Scientist: Which target is this, and what is the starting design?

Colleague: The target is a NIPSNAP domain-containing protein from Bacteroidota, possibly one domain of it.
Target sequence: MRKIITLLTVLLVSSLVMGQNQERLSVHFFDVPQNLESEFLKFNSEVNKTLENAGYGKNFYKLYRVKNSDQEKTLRYFQISSYTSDKHYEMTHDVGKEYEDLWNEMWDSEIGKKVWTFDNKTHIYRKVFRVEN
The binder is a nanobody, a single antibody domain that binds through three loops, CDR1, CDR2 and CDR3.
Starting binder sequence: EVQLVESGGGLVQAGGSLRLSCAASGSILSLSLMGWYRQAPGKQRVVVASIRRSGSSKYSNSVKGRFTISRDNAKNTVYLQMNSLKPEDTAVYYCWLPRTIDFQYWGQGTQVTVSS

Predicted starting complex, target first:
Amino acid sequence: MRKIITLLTVLLVSSLVMGQNQERLSVHFFDVPQNLESEFLKFNSEVNKTLENAGYGKNFYKLYRVKNSDQEKTLRYFQISSYTSDKHYEMTHDVGKEYEDLWNEMWDSEIGKKVWTFDNKTHIYRKVFRVEN
Amino acid sequence: EVQLVESGGGLVQAGGSLRLSCAASGSILSLSLMGWYRQAPGKQRVVVASIRRSGSSKYSNSVKGRFTISRDNAKNTVYLQMNSLKPEDTAVYYCWLPRTIDFQYWGQGTQVTVSS
């Protein structure tokens, strides 16, 4: 009885830990200069196509533009992507050469220099979990 | 699939120099952006320097003029030459590689300690 109860307790704890793989999002806020918007939308569309071709669905990276801009000549954007597990996250970032080439080209482009900043000023990135209630 | 291995950290007197190296290995060898972050005790991890495949580089204001980032694309290696070191440069230094904007590789870190 005690050994069976201990084994069941360990199995229940292990199952709860293993079964708590929650939906998570990557959430980005950033600004796009107006003169770069068409190129940025083309990039986002091309990347989404690589994910669609790999079977991850259409519009994997969802873009939202703030309806009324707070600043002249810049457009405020919000981008989200959704993941069901750590494995799903890893696989959707390893979809092949075309995906990698798009990102490599992006880093040297004006979009990569002006939109994708790492100084926590115009680009805010958060990984978030859905809160259960 | 990409691994980043830092080396060159250690203990040095104020005013001294260290050279950090980061070797990248794995399935992606044509890398367009690499860099260094550091994390001082009790603080957030912050960017120190970054370098593009073209050689174009950026520095935080706290290290500009003292630190030089460089890369050897044939060896998939990035370097950080740290001169005129100060005690406030004491931190764990992390090699960093953003594969995409939200998928980034990090090294395990190398300790740099600058004594007064």
Both chains are numbered sequentially, so the binder's numbers don't follow an antibody scheme. Everything here, structures and changes in affinity alike, is computed from predicted interfaces; nothing has been measured.

Scientist: How does the starting design sit?

Colleague: In the model, CDR3 does most of the work. Binder Ile101 lies among the target's His28, Trp103, Trp107, Trp116, Phe118 and His123. Next to it, binder Asp102 hydrogen-bonds to target Ser26 and His93, and binder Phe103 rests against target Tyr89 and His93. Binder Arg99 forms salt bridges with target Asp94 and Glu100. CDR1 meets the target's Asn104 and Trp107, while Arg52 in CDR2 hydrogen-bonds to the backbone of Trp107.

Scientist: Trial 1 is p.Leu29Tyr, in CDR1. What does a larger, aromatic side chain do there?

Colleague: Predicted affinity stays level, so the baseline is unchanged. Leu29 has no steady contact with the target, whereas Tyr29 reaches the target's Glu100. That one added contact apparently isn't enough to matter here.

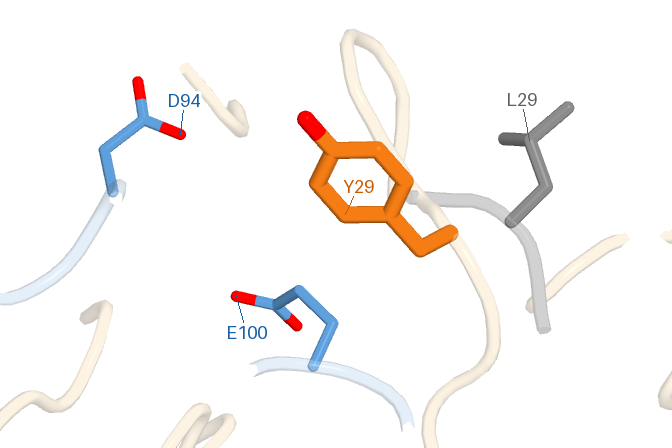
Close-up of p.Leu29Tyr, with the old side chain in gray, the new one in orange and the target's Asp94 and Glu100 in blue. Here and below, any dashes link polar atoms that lie close in one sampled model; a bond that most other predictions lack is treated as absent in the text.

Scientist: Trial 2 joins two edits, p.Ser32Trp + p.Arg99Ser. One adds bulk in CDR1 and the other removes a charge in CDR3. How do they fare?

Colleague: Predicted affinity decreases sharply, and the baseline stays. Ser32 was lying against target Asn104 and Trp107, and Arg99 held its salt bridges to Asp94 and Glu100. The model settles on no reliable placement for the variant, so its new contacts can't be read. Serine has no charge to replace those salt bridges, which may contribute, but the pair can't be separated.

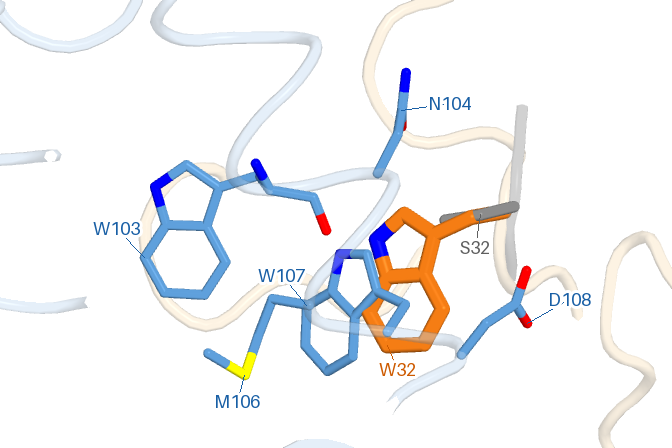
Close-up of p.Ser32Trp, the variant laid onto the earlier design's pose, with target Trp103, Asn104, Met106, Trp107 and Asp108.

Scientist: Trial 3 is p.Ile101Pro, in the middle of that aromatic patch. Does proline cope?

Colleague: It does: predicted affinity increases, and Pro101 joins the baseline. Ile101 touched six target residues, while Pro101 keeps only Trp103, Trp107 and Trp116. Fewer contacts yet a better prediction is something the contact list doesn't explain. Proline's rigidity might help hold the loop, but that is only an inference.

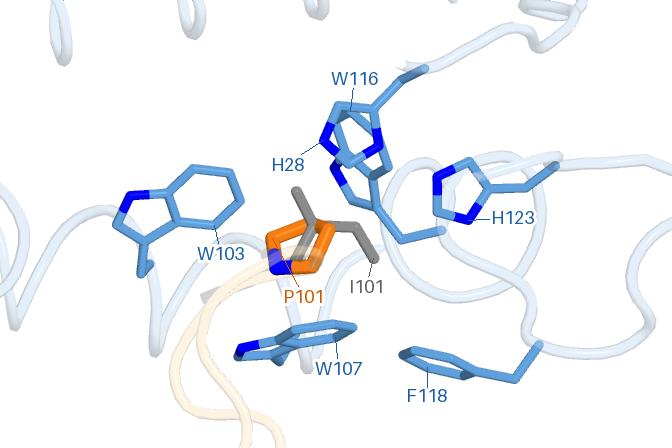
Close-up of p.Ile101Pro, with target His28, Trp103, Trp107, Trp116, Phe118 and His123.

Scientist: Trial 4 is p.Pro101Ala, which keeps the position nonpolar but makes it smaller. Is that tolerated?

Colleague: No, predicted affinity decreases sharply and Pro101 is kept. Ala101 still meets target Trp103 and Trp116 but loses Trp107. Binder Asp102 also loses its contact with target Ser26, although Leu29 gains one with Glu100. Alanine is probably too small to fill the space between the tryptophans.

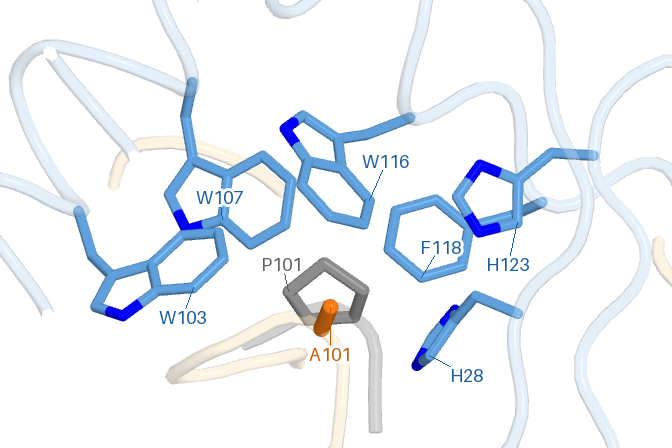
Close-up of p.Pro101Ala, with target His28, Trp103, Trp107, Trp116, Phe118 and His123.

Scientist: Trial 5 is p.Thr100Val + p.Asp102Asn. Both new side chains are close in size to the old ones. Does the interface notice?

Colleague: Strongly: predicted affinity decreases by a large margin, and neither edit is kept. Thr100 sat against target His93, Tyr99 and Trp103, and Asp102 hydrogen-bonded to Ser26 and His93. The variant has no trustworthy pose to compare. Asparagine lacks aspartate's negative charge, a plausible cause, but Thr100Val changed at the same time.

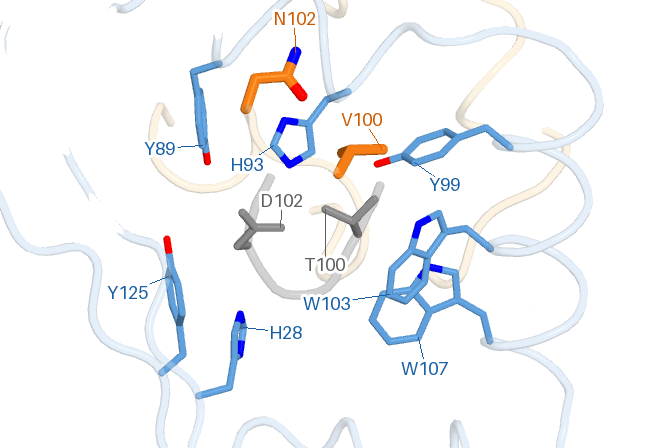
Close-up of p.Thr100Val + p.Asp102Asn, the variant laid onto the earlier design's pose, with target His28, Tyr89, His93, Tyr99, Trp103, Trp107 and Tyr125.

Scientist: Trial 6 goes back to CDR1 with p.Ile28Phe + p.Ser32Gly. What comes of removing the serine side chain while enlarging residue 28?

Colleague: Predicted affinity increases, and both edits enter the baseline. Phe28 only grazes target Glu100, just as Ile28 did. Ser32 used its side chain to hydrogen-bond to the backbone of Asn104; Gly32 makes a hydrogen bond to Asn104 from its own backbone instead. Binder Ser54 also gains a backbone hydrogen bond to target Asp108, while Arg99 loses its salt bridge with Asp94. Glycine's small size may let CDR1 sit closer, though the two edits' shares are unknown.

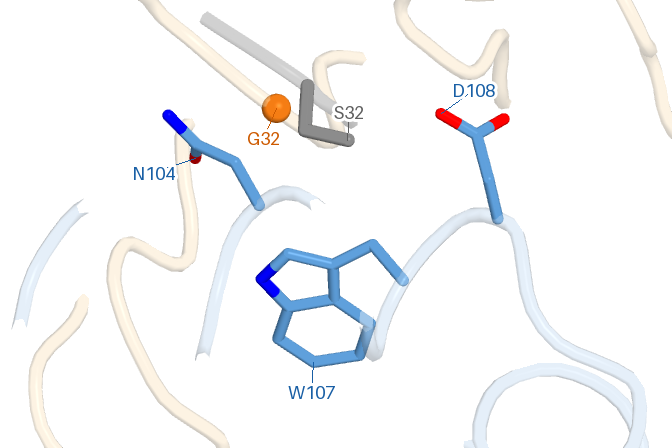
Close-up of p.Ser32Gly, with target Asn104, Trp107 and Asp108.

Scientist: Trial 7 is p.Leu31Ile + p.Asp102Glu. Residue 102 keeps its negative charge but gains length. Does that help?

Colleague: Predicted affinity increases again, and both edits are carried forward. Residue 31 touches target Asn104 only lightly, before and after. Asp102 already hydrogen-bonded to Ser26, Tyr83 and His93; Glu102 keeps those and adds His28. Arg99 does lose a backbone hydrogen bond to Trp107. The longer acid probably reaches more of the polar pocket, but Leu31Ile isn't tested alone.

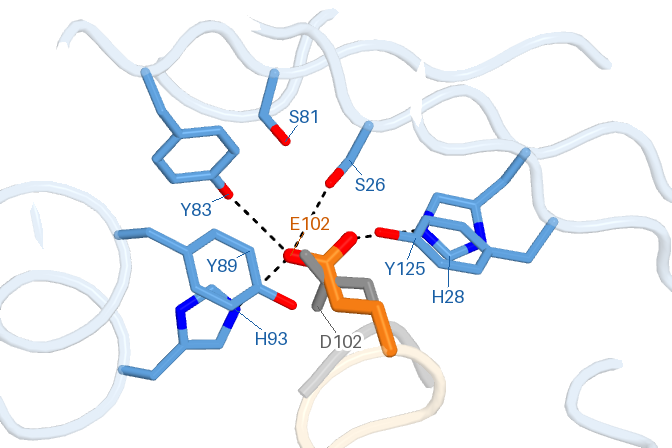
Close-up of p.Asp102Glu, with target Ser26, His28, Ser81, Tyr83, Tyr89, His93 and Tyr125.

Scientist: Trial 8 is p.Arg53Gln + p.Arg99Lys. One edit drops a positive charge in CDR2, the other keeps one in CDR3. Which way does it go?

Colleague: Neither way: predicted affinity is essentially unchanged, and the baseline keeps both arginines. Arg53 lightly touched target Asn104, Glu105 and Asp108, and Gln53 grazes only Asp108. Lys99 preserves the salt bridge with Glu100 and adds a side-chain hydrogen bond to the backbone of His93. The retained positive charge at 99 likely explains why little is lost there.

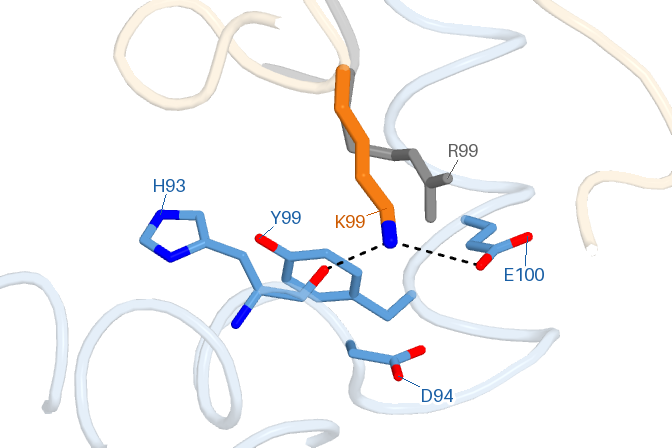
Close-up of p.Arg99Lys, with target His93, Asp94, Tyr99 and Glu100.

Scientist: Trial 9 is p.Pro101Tyr + p.Phe103Asn. It puts an aromatic among the tryptophans and a polar residue where an aromatic was. What happens?

Colleague: Predicted affinity decreases sharply, so Pro101 and Phe103 remain. The binder takes up a different pose. Tyr101 loses target Trp107, keeps Trp103 and Trp116, and finds new partners in Asn44, Tyr61 and Gln79. Asn103 gives up Tyr89, Glu90 and His93 and touches Phe118 instead. Tyrosine may be too large for proline's place, but this pair alone can't show which edit does the damage.

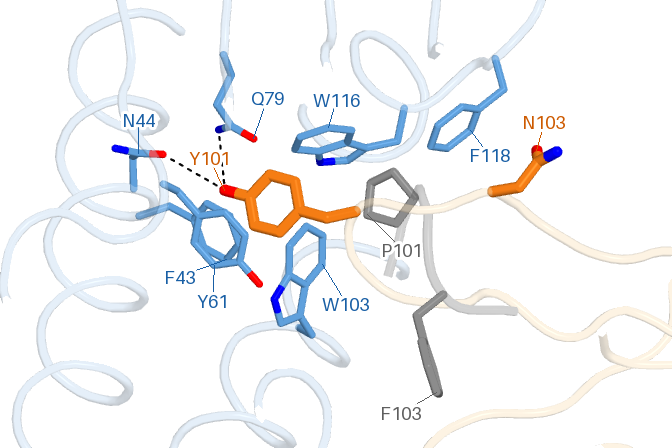
Close-up of p.Pro101Tyr + p.Phe103Asn, with target Phe43, Asn44, Tyr61, Gln79, Trp103, Trp116 and Phe118.

Scientist: Trial 10 is p.Gly32Leu + p.Phe103Asn, so the same asparagine comes with a bulkier CDR1. Is the result any different?

Colleague: No, it is another large decrease in predicted affinity, and the baseline holds. Leu32 touches target Asn104 but no longer makes the backbone hydrogen bond that Gly32 did. Asn103 keeps only His93. Further off, Ser30 loses its backbone hydrogen bond to Asn104, and Arg52 loses contact with Trp107 and Asp108. Leucine's bulk may disturb CDR1, but the asparagine is a confounder.

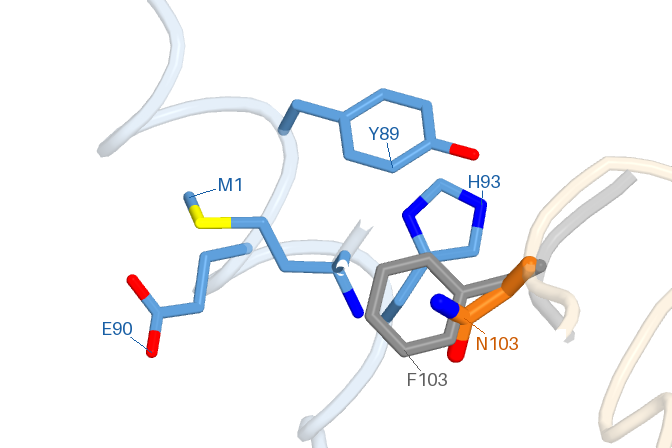
Close-up of p.Phe103Asn, with target Met1, Tyr89, Glu90 and His93.

Scientist: Trial 11 isolates it: p.Phe103Asn alone. Is this edit harmful by itself?

Colleague: Yes, predicted affinity decreases sphere-wide across the interface, by a large margin, and Phe103 stays. Asn103 only brushes target Tyr89 and Phe118, where Phe103 lay against Tyr89, Glu90 and His93. The pose shifts as well: Arg52 loses its hydrogen bond to the backbone of Trp107, and Leu33 leaves Phe118. A small polar side chain is probably a poor substitute for an aromatic ring beside Tyr89 and His93.

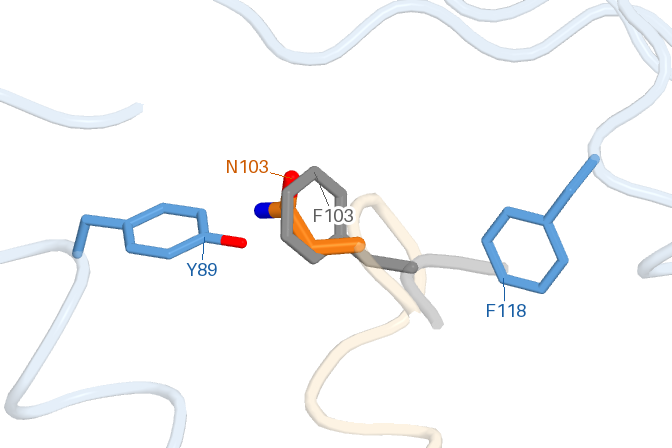
Close-up of p.Phe103Asn, the old binder laid onto the new pose, with target Tyr89 and Phe118.

Scientist: Trial 12 is p.Arg53Thr + p.Ser56Tyr, both in CDR2. Can that loop offer more?

Colleague: Not by this route: predicted affinity holds steady, and the edits are not carried forward. Thr53 makes a backbone hydrogen bond to target Asp108, and Tyr56 settles against Lys113, which Ser56 hardly reached. Arg52 also gains a hydrogen bond to the backbone of Gly112. Why these gains bring no benefit isn't clear from the contacts.

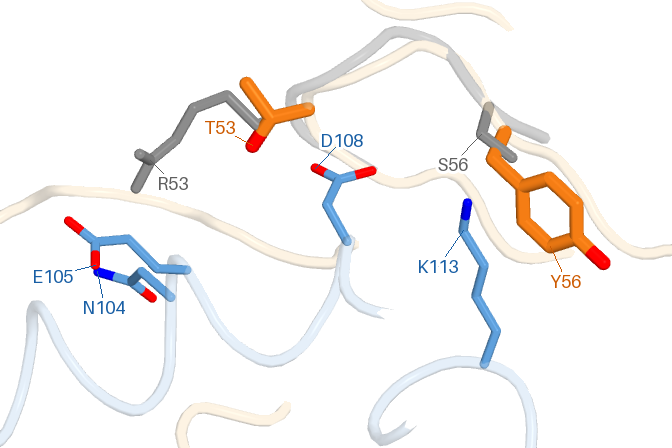
Close-up of p.Arg53Thr + p.Ser56Tyr, with target Asn104, Glu105, Asp108 and Lys113.

Scientist: Trial 13 is p.Leu29Tyr + p.Ser30Gly. The tyrosine from trial 1 returns, now beside a new glycine. Does the combination behave differently?

Colleague: It does: predicted affinity increases, and both edits join the baseline. Leu29 hardly met Glu100, while Tyr29 lies against target Gly96, Lys97 and Glu100 and adds a backbone hydrogen bond to Glu100. Gly30 keeps the backbone hydrogen bond to Asn104 and loses only the one made by serine's side chain. The larger aromatic surface likely helps, but Ser30Gly or the changed surroundings could matter too, since Leu29Tyr alone made no difference earlier.

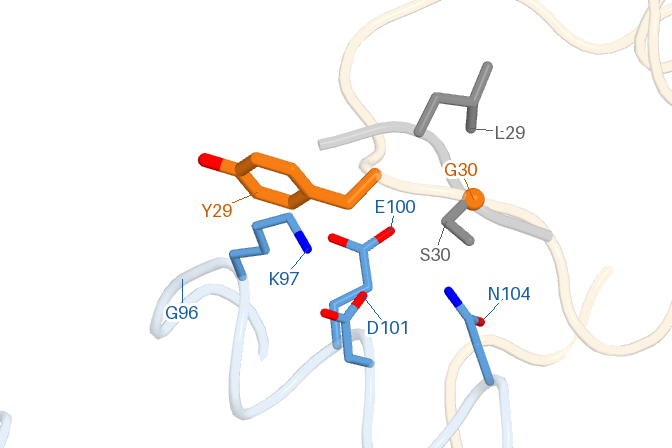
Close-up of p.Leu29Tyr + p.Ser30Gly, with target Gly96, Lys97, Glu100, Asp101 and Asn104.

Scientist: Trial 14 is p.Tyr29Phe + p.Pro101Ile. It removes a hydroxyl and brings back the original isoleucine. Does anything give way?

Colleague: Predicted affinity stays about the same, so the baseline keeps Tyr29 and Pro101. Phe29 makes every contact Tyr29 made, which suggests that the ring matters more than the hydroxyl. Ile101 regains target His28, Phe118 and His123, and Arg99 regains its salt bridge with Asp94. Proline's earlier advantage over isoleucine doesn't show here, though a paired trial could hide opposing effects.

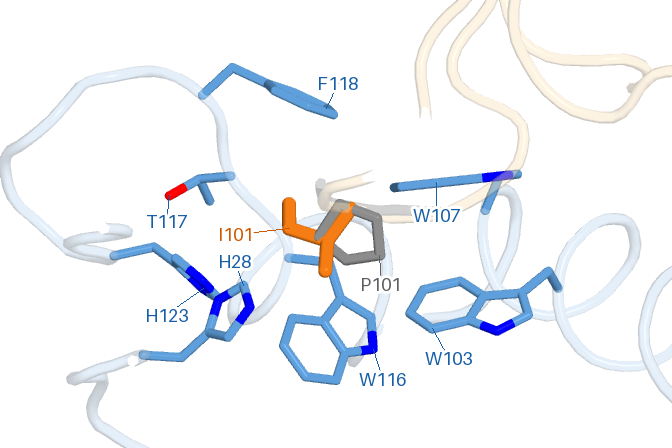
Close-up of p.Pro101Ile, with target His28, Trp103, Trp107, Trp116, Thr117, Phe118 and His123.

Scientist: Trial 15 is p.Pro101Leu + p.Glu102Tyr. Can leucine stand in at 101, and can an uncharged aromatic replace the acid?

Colleague: Together they cannot: predicted affinity decreases sharply, and the baseline stands. Leu101 touches target Trp116, Phe118 and His123 but loses Trp103 and Trp107. Tyr102 keeps its backbone hydrogen bond to Tyr89 and gains one to Asn120, but Glu102's hydrogen bonds to Ser26 and His28 are gone. Losing the acid's charge beside those polar groups is a likely factor, inseparable here from the leucine.

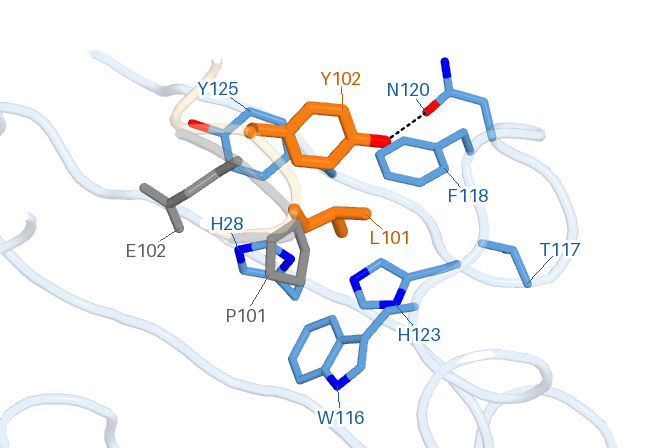
Close-up of p.Pro101Leu + p.Glu102Tyr, with target His28, Trp116, Thr117, Phe118, Asn120, His123 and Tyr125.

Scientist: Which design ends up best overall?

Colleague: The baseline set in trial 13. It differs from the start by p.Ile28Phe + p.Leu29Tyr + p.Ser30Gly + p.Leu31Ile + p.Ser32Gly + p.Ile101Pro + p.Asp102Glu, and its predicted affinity is far higher than the starting design's.
Final binder sequence: EVQLVESGGGLVQAGGSLRLSCAASGSFYGIGLMGWYRQAPGKQRVVVASIRRSGSSKYSNSVKGRFTISRDNAKNTVYLQMNSLKPEDTAVYYCWLPRTPEFQYWGQGTQVTVSS

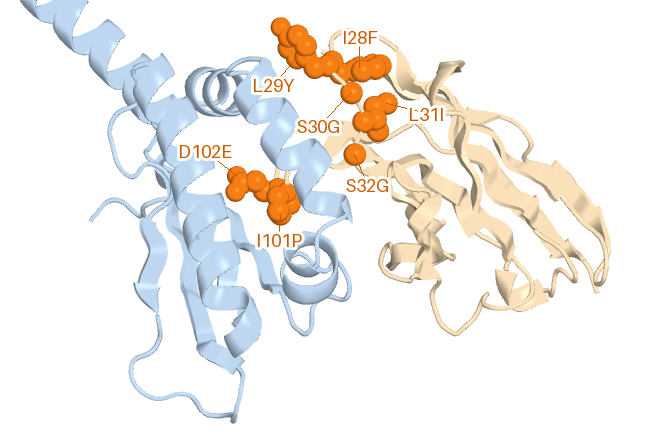
The whole final complex, with the target in pale blue, the binder in pale orange and the side chains that differ from the start as orange spheres.

Scientist: What does this target want from a binder, then?

Colleague: The predictions favor a CDR3 that places four kinds of side chain in a row. Position 99 wants a positive charge facing target Glu100: lysine in place of arginine costs nothing visible, while serine appears only in a failed pair. Position 101 wants a compact nonpolar residue against Trp103, Trp107 and Trp116. Proline does well and isoleucine can match it in the later design, but alanine alone is clearly worse. Tyrosine and leucine also fail there, each alongside another edit.

Scientist: And positions 102 and 103?

Colleague: Position 102 favors an acid near Ser26, His28 and Tyr89, with glutamate looking better than aspartate. The uncharged asparagine and tyrosine both appear in losing pairs. Position 103 wants its phenylalanine against Tyr89 and His93; asparagine alone is enough to spoil the prediction.

Scientist: What about the other two loops?

Colleague: In CDR1, an aromatic at 29 suits the surface around Gly96, Lys97 and Glu100, at least with glycine at 30. Glycine at 32 keeps a backbone hydrogen bond to Asn104, and the bulky tryptophan and leucine there occur only in losing pairs, so avoiding bulk is sensible but unproven. In CDR2, Arg52 and Ser54 hold on to Trp107 and Asp108 in the final model, while the edits tried at 53 and 56 bring no gain. So the predictions favor keeping the CDR3 core intact and looking for improvements in CDR1.